# An antibody Fv against a Megamonas funiformis DUF4318 protein

The target was a DUF4318 domain-containing protein from Megamonas funiformis, possibly just one domain of it.

Target sequence: MFNLLKKVIYIPLKDNPNPNFIEIQDLINQYCKEYNYTLRFIDNKEIEIDGKKYVYSKDFESGSRGNYAIKCIEK

Starting Fv: VH: DVQLQESGPSLVKPSQTLSLTCSVTGDSVTRNLWSWIRKFPGNRLEYMGYVNFDGSTSYNPSLKSRISITRDTSKNQYYLDLNSVTTEDTATYYCANEITGYWGQGTLVTVSA VL: DIVLTQSPATLSVTPGNSVSLSCRASQSISTYLHWYQQKSHESPRLLIKFAKRSLSGIPSRFSGSGSGTDFTLSINSVETEDFGMYFCQQTYTDHFTFGGGTKLEIK

The predicted pose of the binder on its target:
């Protein structure tokens, strides 16, 4: 019996709720450096973090505290 | 450690193509955005353009007809070609990573007959 | 093009004193303003990105502030190693531009 779960990574935004691609690249790079993950950008929608591929987007996900983030969903 | 090193000729004749190589160690040219910048006599910096992780480029409009930035991911290098140079292209040329803020040491290119 | 105007062009200071360097953009660039230091015979060194975010290893005496069109780099208690050129750069549009620089020199 095997459970297959897709990992989701949330990378918090800083003081800019609508970052451009330069800031998005910086935020993802900073996250991976902090957790000592390897990082490779594949294209505008895909990245590889620590050997696994993710689809990423700059989603504004609402929460009780307005937790907008870069959402990375394992492929 | 990320290190960038420019290489290429230090002297180019007018009307020729200036061709430079940036060799990158400690990071991949597919990781983020990679730039060429030049510094003229008198301490004026000019952004020339970049190649992004996906191979897309953006060029300074004043150079758009003469500039090409390319990469070779297997060699972990990216390149500058500047066509039809004049003496006004004499400058120190830098390769740089915009995300990490690391720059190469720069290479002076003199354009002269 | 977005023009970045740095002032003053030259700033003379006695070590130990504090200074502020100005960068003004010709249009709003949000927080997409970065500060570089370039000492003689060295490559530029990124100090502050996105107006106020210091890079790791940058002395705490350097700080950045501002948004929109008016930006400031502050250096508290200038040290002799801080003399050199300071440049601002914007990355708000796809055509990045630099300011003309401020030369920080010993008084």
């Amino acid at each position: 019996m095997f459970n297959l779960l897709k990992k989701v990574i949330y990378i918090p935004l800083k003081d800019n709720p609508n970052p451009n691609f330069i800031e998005i690249q910086d935020l993802i790079n900073q996250y991976c450096k902090e957790y000592n993950y390897t990082l490779r950008f594949i294209d505008n929608k895909e990245i590889e973090i620590d050997g696994k591929k993710y689809v990423y987007s700059k989603d504004f996900e609402s929460g009780s505290r307005g937790n907008y983030a870069i959402k990375c969903i394992e492929k | 450690d990320v290190q960038l090193q420019e290489s290429g000729p230090s002297l180019v004749k007018p009307s020729q193509t200036l061709s430079l190589t940036c060799s990158v160690t400690g990071d991949s040219v597919t990781r983020n955005l990679w730039s060429w910048i030049r510094k003229f006599p008198g301490n004026r910096l000019e952004y020339m353009g970049y190649v992004n992780f996906d191979g897309s480029t953006s060029y300074n409009p004043s150079l758009k007809s003469r500039i090409s930035i390319t990469r070779d991911t297997s060699k972990n290098q990216y390149y500058l070609d500047l066509n039809s140079v004049t003496t006004e292209d004499t400058a120190t040329y830098y390769c740089a990573n915009e995300i990490t803020g690391y720059w190469g040491q720069g290479t002076l290119v003199t354009v002269s007959a | 093009d977005i023009v970045l105007t740095q002032s003053p062009a030259t700033l003379s200071v006695t070590p130990g004193n504090s200074v502020s360097l100005s960068c003004r953009a010709s249009q709003s660039i949000s927080t997409y303003l970065h500060w570089y230091q370039q000492k003689s015979h060295e490559s530029p060194r990124l100090l502050i990105k996105f107006a106020k975010r210091s890079l790791s290893g940058i002395p705490s005496r350097f700080s950045g502030s501002g948004s929109g069109t008016d930006f400031t780099l502050s250096i508290n208690s200038v040290e002799t190693e801080d003399f050199g050129m300071y440049f601002c750069q914007q990355t708000y549009t796809d055509h990045f531009t630099f300011g003309g620089g401020t030369k920080l020199e010993i008084k």

The site centred on a helical stretch from F21 to Q30, flanked by a loop carrying K14, D15, N16 and N20 and by strand residues L39 to D43. Numbering runs sequentially along each chain, not by an antibody scheme. Binder residues are marked heavy-chain or light-chain, and unmarked residues are the target's.

All structures were predicted, and every binding outcome was computed from them rather than measured. Each mutant was built on the baseline, the best design up to that point, and compared with it.

## Around the helix

The form combining heavy-chain Y50S with light-chain R53Y/T91R/Y92A was predicted to grip the target far less tightly. In the baseline, heavy-chain Y50 lay against F21, while light-chain R53 touched K14 and formed salt bridges with D15 and E23. Light-chain T91 hydrogen-bonded to N20 through its backbone, and light-chain Y92 only grazed that residue. The mutant could not be placed reliably on the target, and no single change could be blamed.

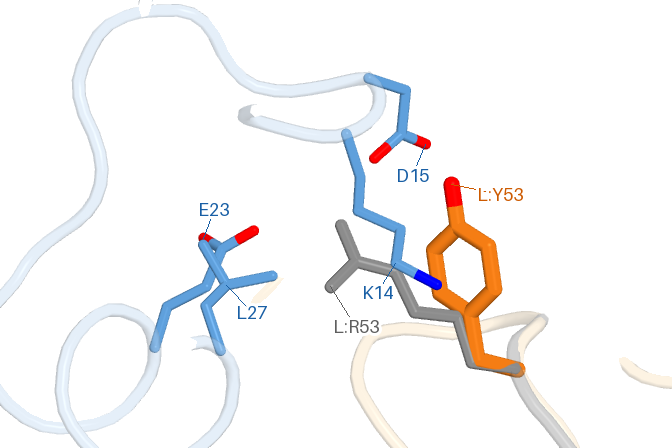
Light-chain R53Y overlaid on the earlier pose near K14, D15, E23 and L27, with the old side chain gray, the new one orange and target residues blue. Throughout, dashed lines are the polar contacts of just the one model drawn; only those that persist from model to model count as bonds in the text.

The predicted effect of heavy-chain T100Q was stronger binding. Threonine had only brushed N29, whereas glutamine rested against it and hydrogen-bonded to D26. Its longer reach and amide tip probably suited this polar face of the helix, although heavy-chain I99 lost contact with Q25 and D26. This mutant became the baseline.

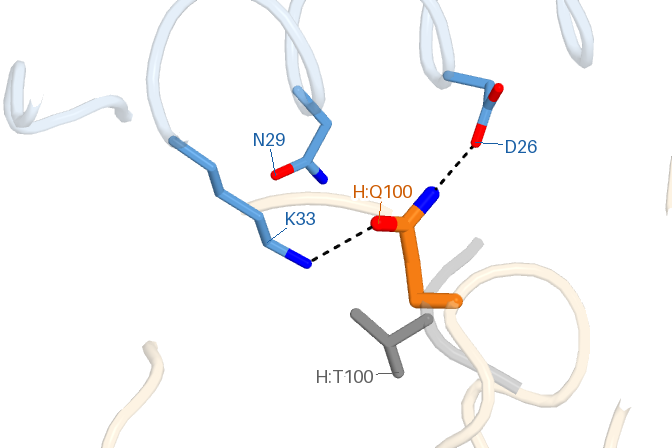
Heavy-chain T100Q with D26, N29 and K33.

Heavy-chain N32F kept predicted binding about steady. Asparagine had made glancing contact with Q25, N29 and F41, and the phenyl ring settled against N29, L39 and F41. Heavy-chain Q100 traded its close fit against N29 for a hydrogen bond to it. The added nonpolar contact brought no clear gain, and the change was not kept.

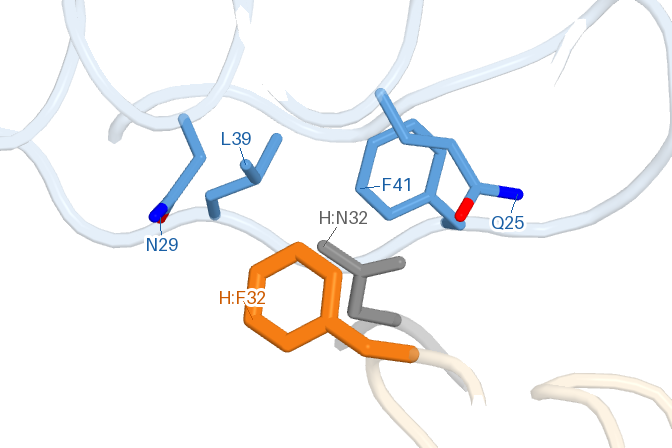
Heavy-chain N32F with Q25, N29, L39 and F41.

Under heavy-chain R31Y/N52D with light-chain Y32T/F50I, the modelled interface became far weaker. Heavy-chain R31 had hydrogen-bonded to N29 and touched L39, and heavy-chain N52 had hydrogen-bonded to Q25. Light-chain Y32 had bonded to N16, E23 and the N20 backbone, while light-chain F50 covered I22, E23 and D26. Shrinking both light-chain rings may have cost reach and surface, but no dependable pose emerged to separate the effects.

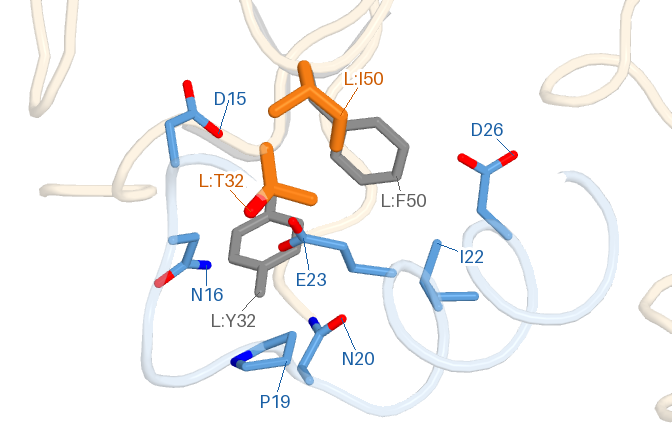
Light-chain Y32T/F50I overlaid on the earlier pose near N16, N20, I22, E23 and D26.

## The acidic patch and the rim

The light-chain R53S variant was expected to bind worse. Serine merely skimmed K14 and lacked arginine's salt bridges to D15 and E23, which suggested that this acidic pair favored a long, positive side chain. Heavy-chain Q100 also lost D26 and N29. Contacts gained between heavy-chain I99 and I22, and between the light-chain T91 backbone and N20, evidently did not compensate.

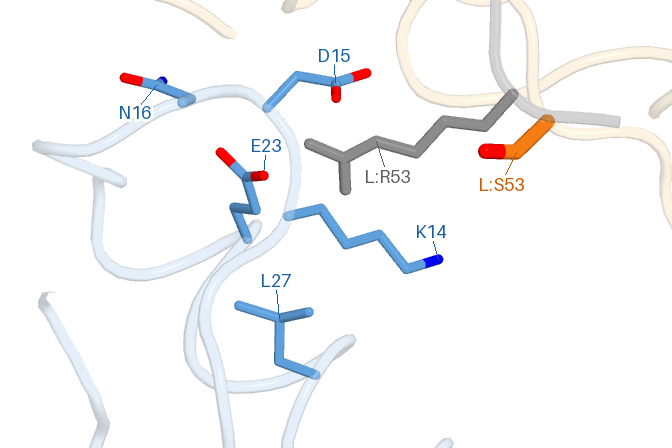
Light-chain R53S with K14, D15 and E23.

The heavy-chain Y102E form was predicted to grip about as tightly as the baseline. Tyrosine had hydrogen-bonded to K33, but glutamate found no lasting partner despite its complementary charge, and heavy-chain Q100 slipped off N29. The bond to K33 appeared dispensable, but with no gain the tyrosine stayed.

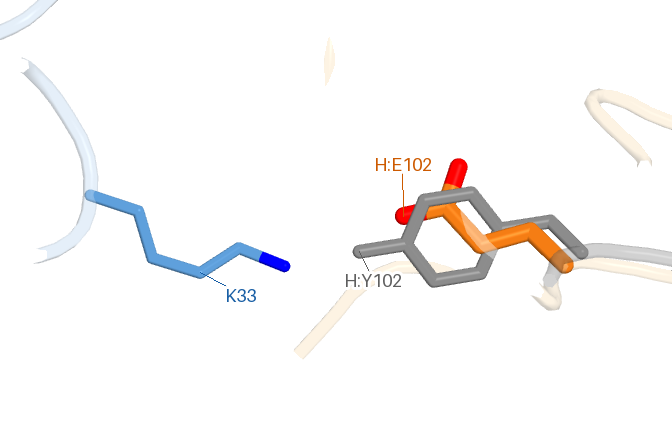
Heavy-chain Y102E with K33.

The computed effect of light-chain K52R was that binding got neither stronger nor weaker. Arginine preserved both the positive charge and lysine's salt bridge to D15. Lysine was retained.

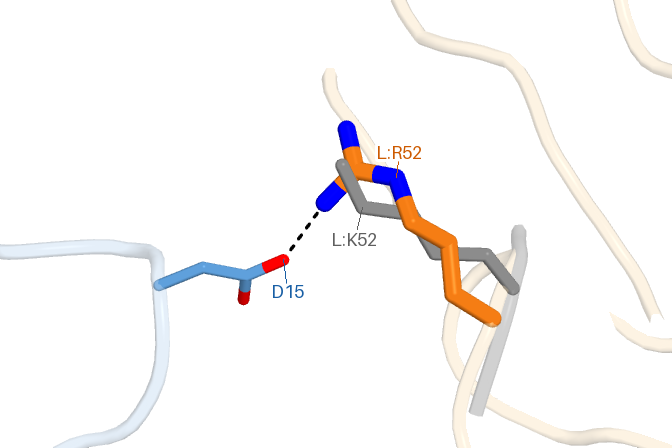
Light-chain K52R with D15.

Light-chain K52Q also left predicted binding about level and was not adopted. Neutral glutamine replaced the salt bridge to D15 with a hydrogen bond. A polar partner seemed sufficient here, perhaps because light-chain R53 already supplied a charge to D15.

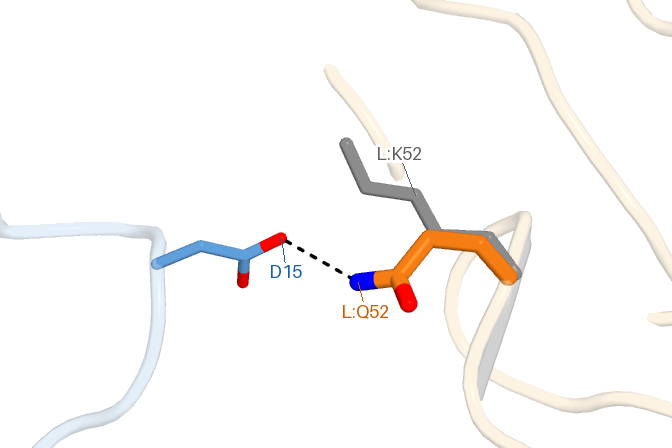
Light-chain K52Q with D15.

With light-chain Y92M, the modelled interface stayed about as strong. Both tyrosine and methionine only grazed N20, so the ring probably contributed little. The baseline was unchanged.

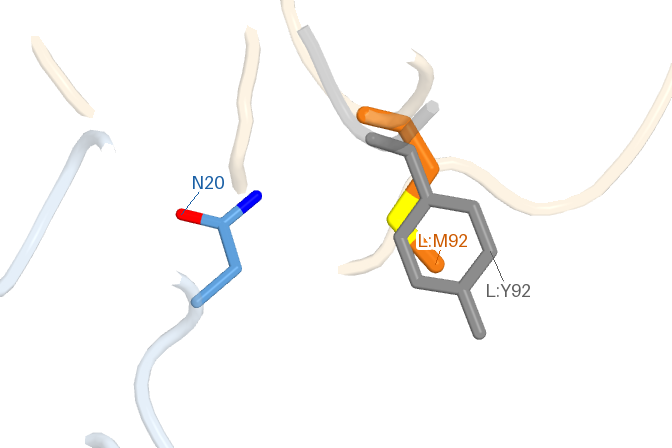
Light-chain Y92M with N20.

## The helix face and neighboring strand

The light-chain F50I variant was predicted to bind far worse. Phenylalanine had spread across I22, E23 and D26, and with isoleucine the complex had no trustworthy pose. Hydrophobicity alone apparently could not replace a broad, flat ring. This change alone was therefore enough for a large loss like that of the earlier mutant containing it, though its companions there were not shown to be harmless.

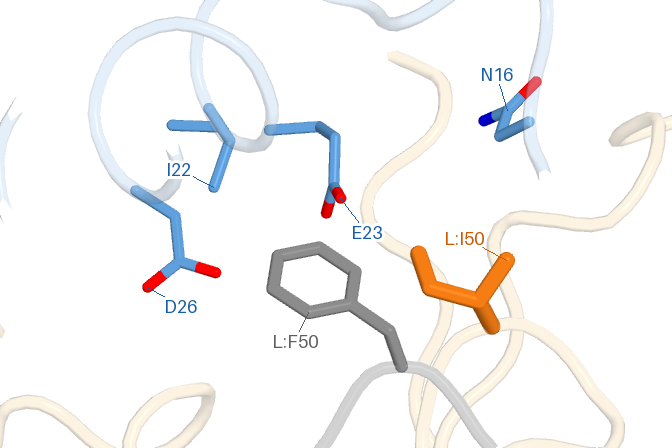
Light-chain F50I with N16, I22, E23 and D26.

The heavy-chain R31Y/N32K/Y50D/F53R form was computed to grip far less tightly. Heavy-chain F53 had lain against Q25 and F41 through N44, and heavy-chain R31 had engaged N29 and L39. Heavy-chain N32 and Y50 had made only light contacts, including with F41 and F21 respectively. Placing charges beside these aromatic target residues may have been costly, but the mutant's position was too uncertain to tell.

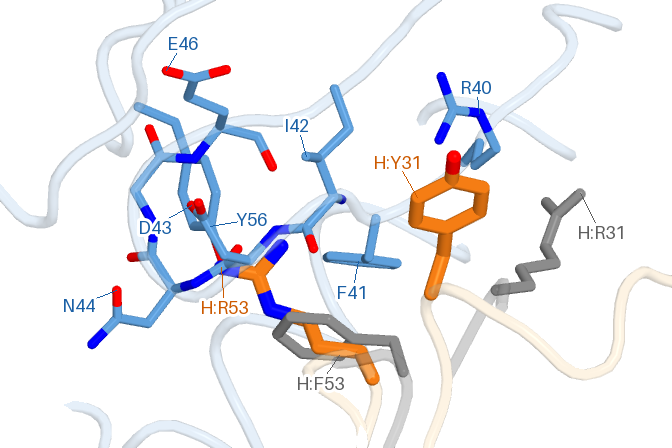
Heavy-chain F53R/R31Y overlaid on the earlier pose near R40, F41, I42, D43 and N44.

The expected effect of heavy-chain R31N was stronger binding. Arginine's bond to N29 and contact with L39 gave way to hydrogen bonds with the backbone of L39 and F41, plus contact with R40. A short amide can both donate and accept hydrogen bonds, which plausibly suited the strand's exposed backbone. Removing a positive charge near R40 may also have helped. This mutant became the baseline.

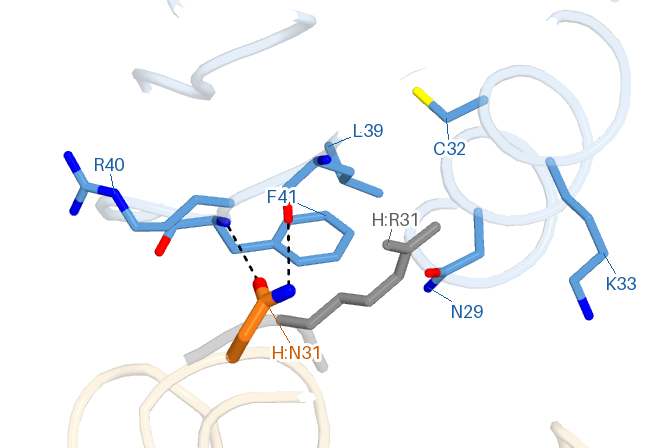
Heavy-chain R31N with N29, L39, R40 and F41.

Heavy-chain Y50M lowered predicted binding. Tyrosine had only brushed F21, and methionine made no consistent target contact. Heavy-chain F53 gained F21 but lost Q25, heavy-chain N31 lost its bond to the F41 backbone, and heavy-chain N32 lost F41. Heavy-chain Y102 regained its bond to K33. The tyrosine may thus have mattered mainly by positioning its neighbors.

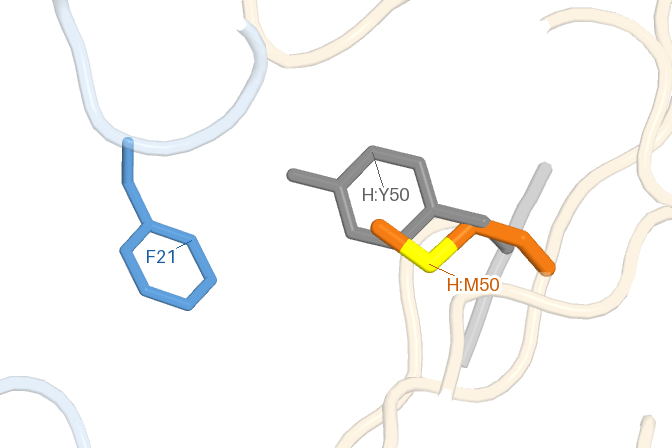
Heavy-chain Y50M with F21.

Under heavy-chain N32F, now beside heavy-chain N31, the modelled interface became weaker. In this baseline, heavy-chain N32 hydrogen-bonded to N29 and rested on F41. Phenylalanine gave up that bond for contact with Q25, N29, L39 and F41, while heavy-chain Q100 again switched to hydrogen-bonding N29. The change had been neutral when the asparagine was barely engaged, so it may now have displaced something more useful.

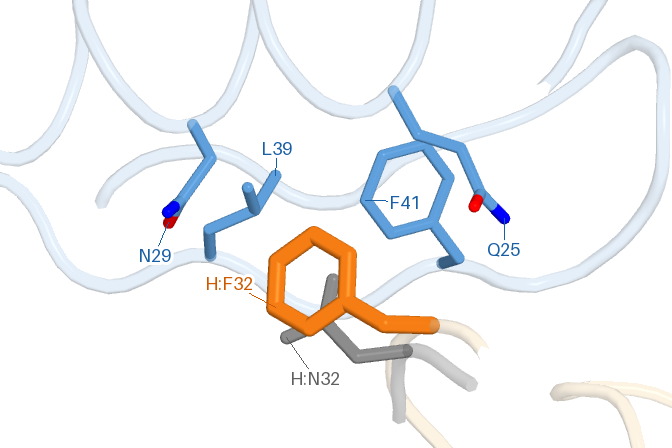
Heavy-chain N32F with Q25, N29, L39 and F41.

The light-chain K49N variant was predicted to bind worse. This framework lysine had lain against D26 and formed a salt bridge with it, whereas the shorter, neutral asparagine only skimmed D26 and Q30. Heavy-chain Q100 also lost its bond to D26, and heavy-chain N32 lost F41. Length and positive charge both probably helped to hold D26.

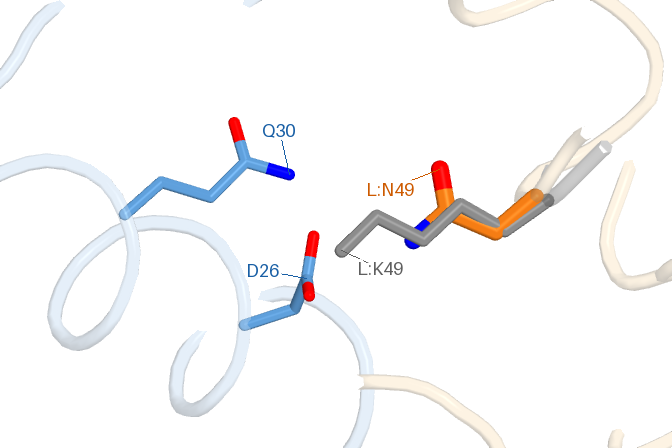
Light-chain K49N with D26 and Q30.

The form combining heavy-chain N32F/L33V/E98L with light-chain H95N was predicted to grip more tightly and became the baseline. Heavy-chain F32 again traded the N29 hydrogen bond for contact with Q25, N29, L39 and F41. Heavy-chain V33 kept leucine's contact with F21 and added a bond from its backbone to Q25. Heavy-chain position 98 and light-chain position 95 had no stable target contact before or after.

Elsewhere, heavy-chain Y50 and N52 closed on F21 and heavy-chain I99 on I22, while heavy-chain Q100 lost D26 and N29 and light-chain K52 drew back from D15. Since heavy-chain N32F alone had been unfavorable, the gain depended on at least one accompanying change. The smaller valine may have let the loop settle, but no mutant tested that separately.

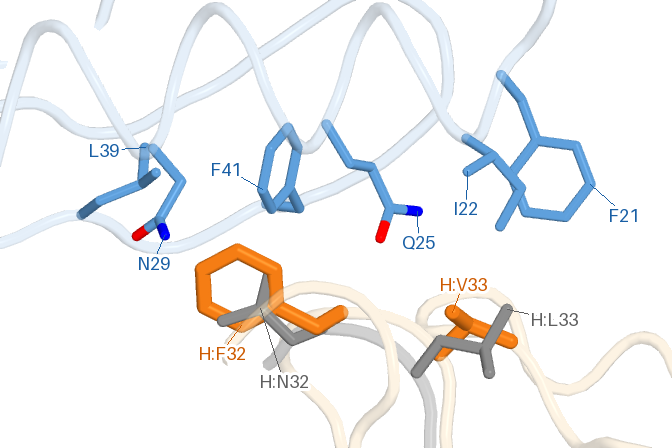
Heavy-chain N32F/L33V with F21, Q25, N29, L39 and F41.

## The complete interface

The best design carried heavy-chain R31N/N32F/L33V/E98L/T100Q and light-chain H95N. It was predicted to bind far better than the starting Fv, with a confidently modelled interface.

Final Fv: VH: DVQLQESGPSLVKPSQTLSLTCSVTGDSVTNFVWSWIRKFPGNRLEYMGYVNFDGSTSYNPSLKSRISITRDTSKNQYYLDLNSVTTEDTATYYCANLIQGYWGQGTLVTVSA VL: DIVLTQSPATLSVTPGNSVSLSCRASQSISTYLHWYQQKSHESPRLLIKFAKRSLSGIPSRFSGSGSGTDFTLSINSVETEDFGMYFCQQTYTDNFTFGGGTKLEIK

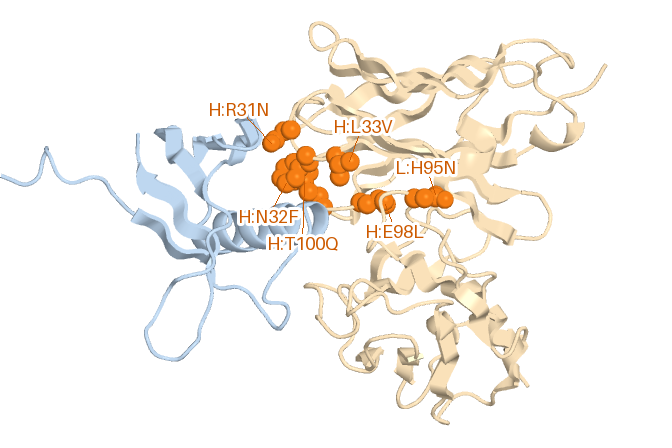
The final complex, with the target pale blue, the binder pale orange and side chains that differ from the start as orange spheres.

The predictions favored a flat aromatic ring at light-chain 50 over I22, E23 and D26, flanked by long positive side chains: light-chain K49 for D26 and light-chain R53 for D15 and E23. They also favored a short amide at heavy-chain 31 against the strand backbone, and tyrosine at heavy-chain 50 beside F21. Glutamine was preferred to threonine at heavy-chain 100, although its contacts did not persist. Phenylalanine at heavy-chain 32 was favored only in combination with other changes.

Light-chain Y32, heavy-chain N52 and F53, and the nonpolar heavy-chain I99 and light-chain F96 against I22 also carried the modelled interface, but none was tested alone. Light-chain 52 and 92 and heavy-chain 102 tolerated the substitutions tried. The predictions argued against replacing the ring at position 50 of either chain with an aliphatic residue, putting short neutral residues at light-chain 49 or 53, or changing several established contacts at once.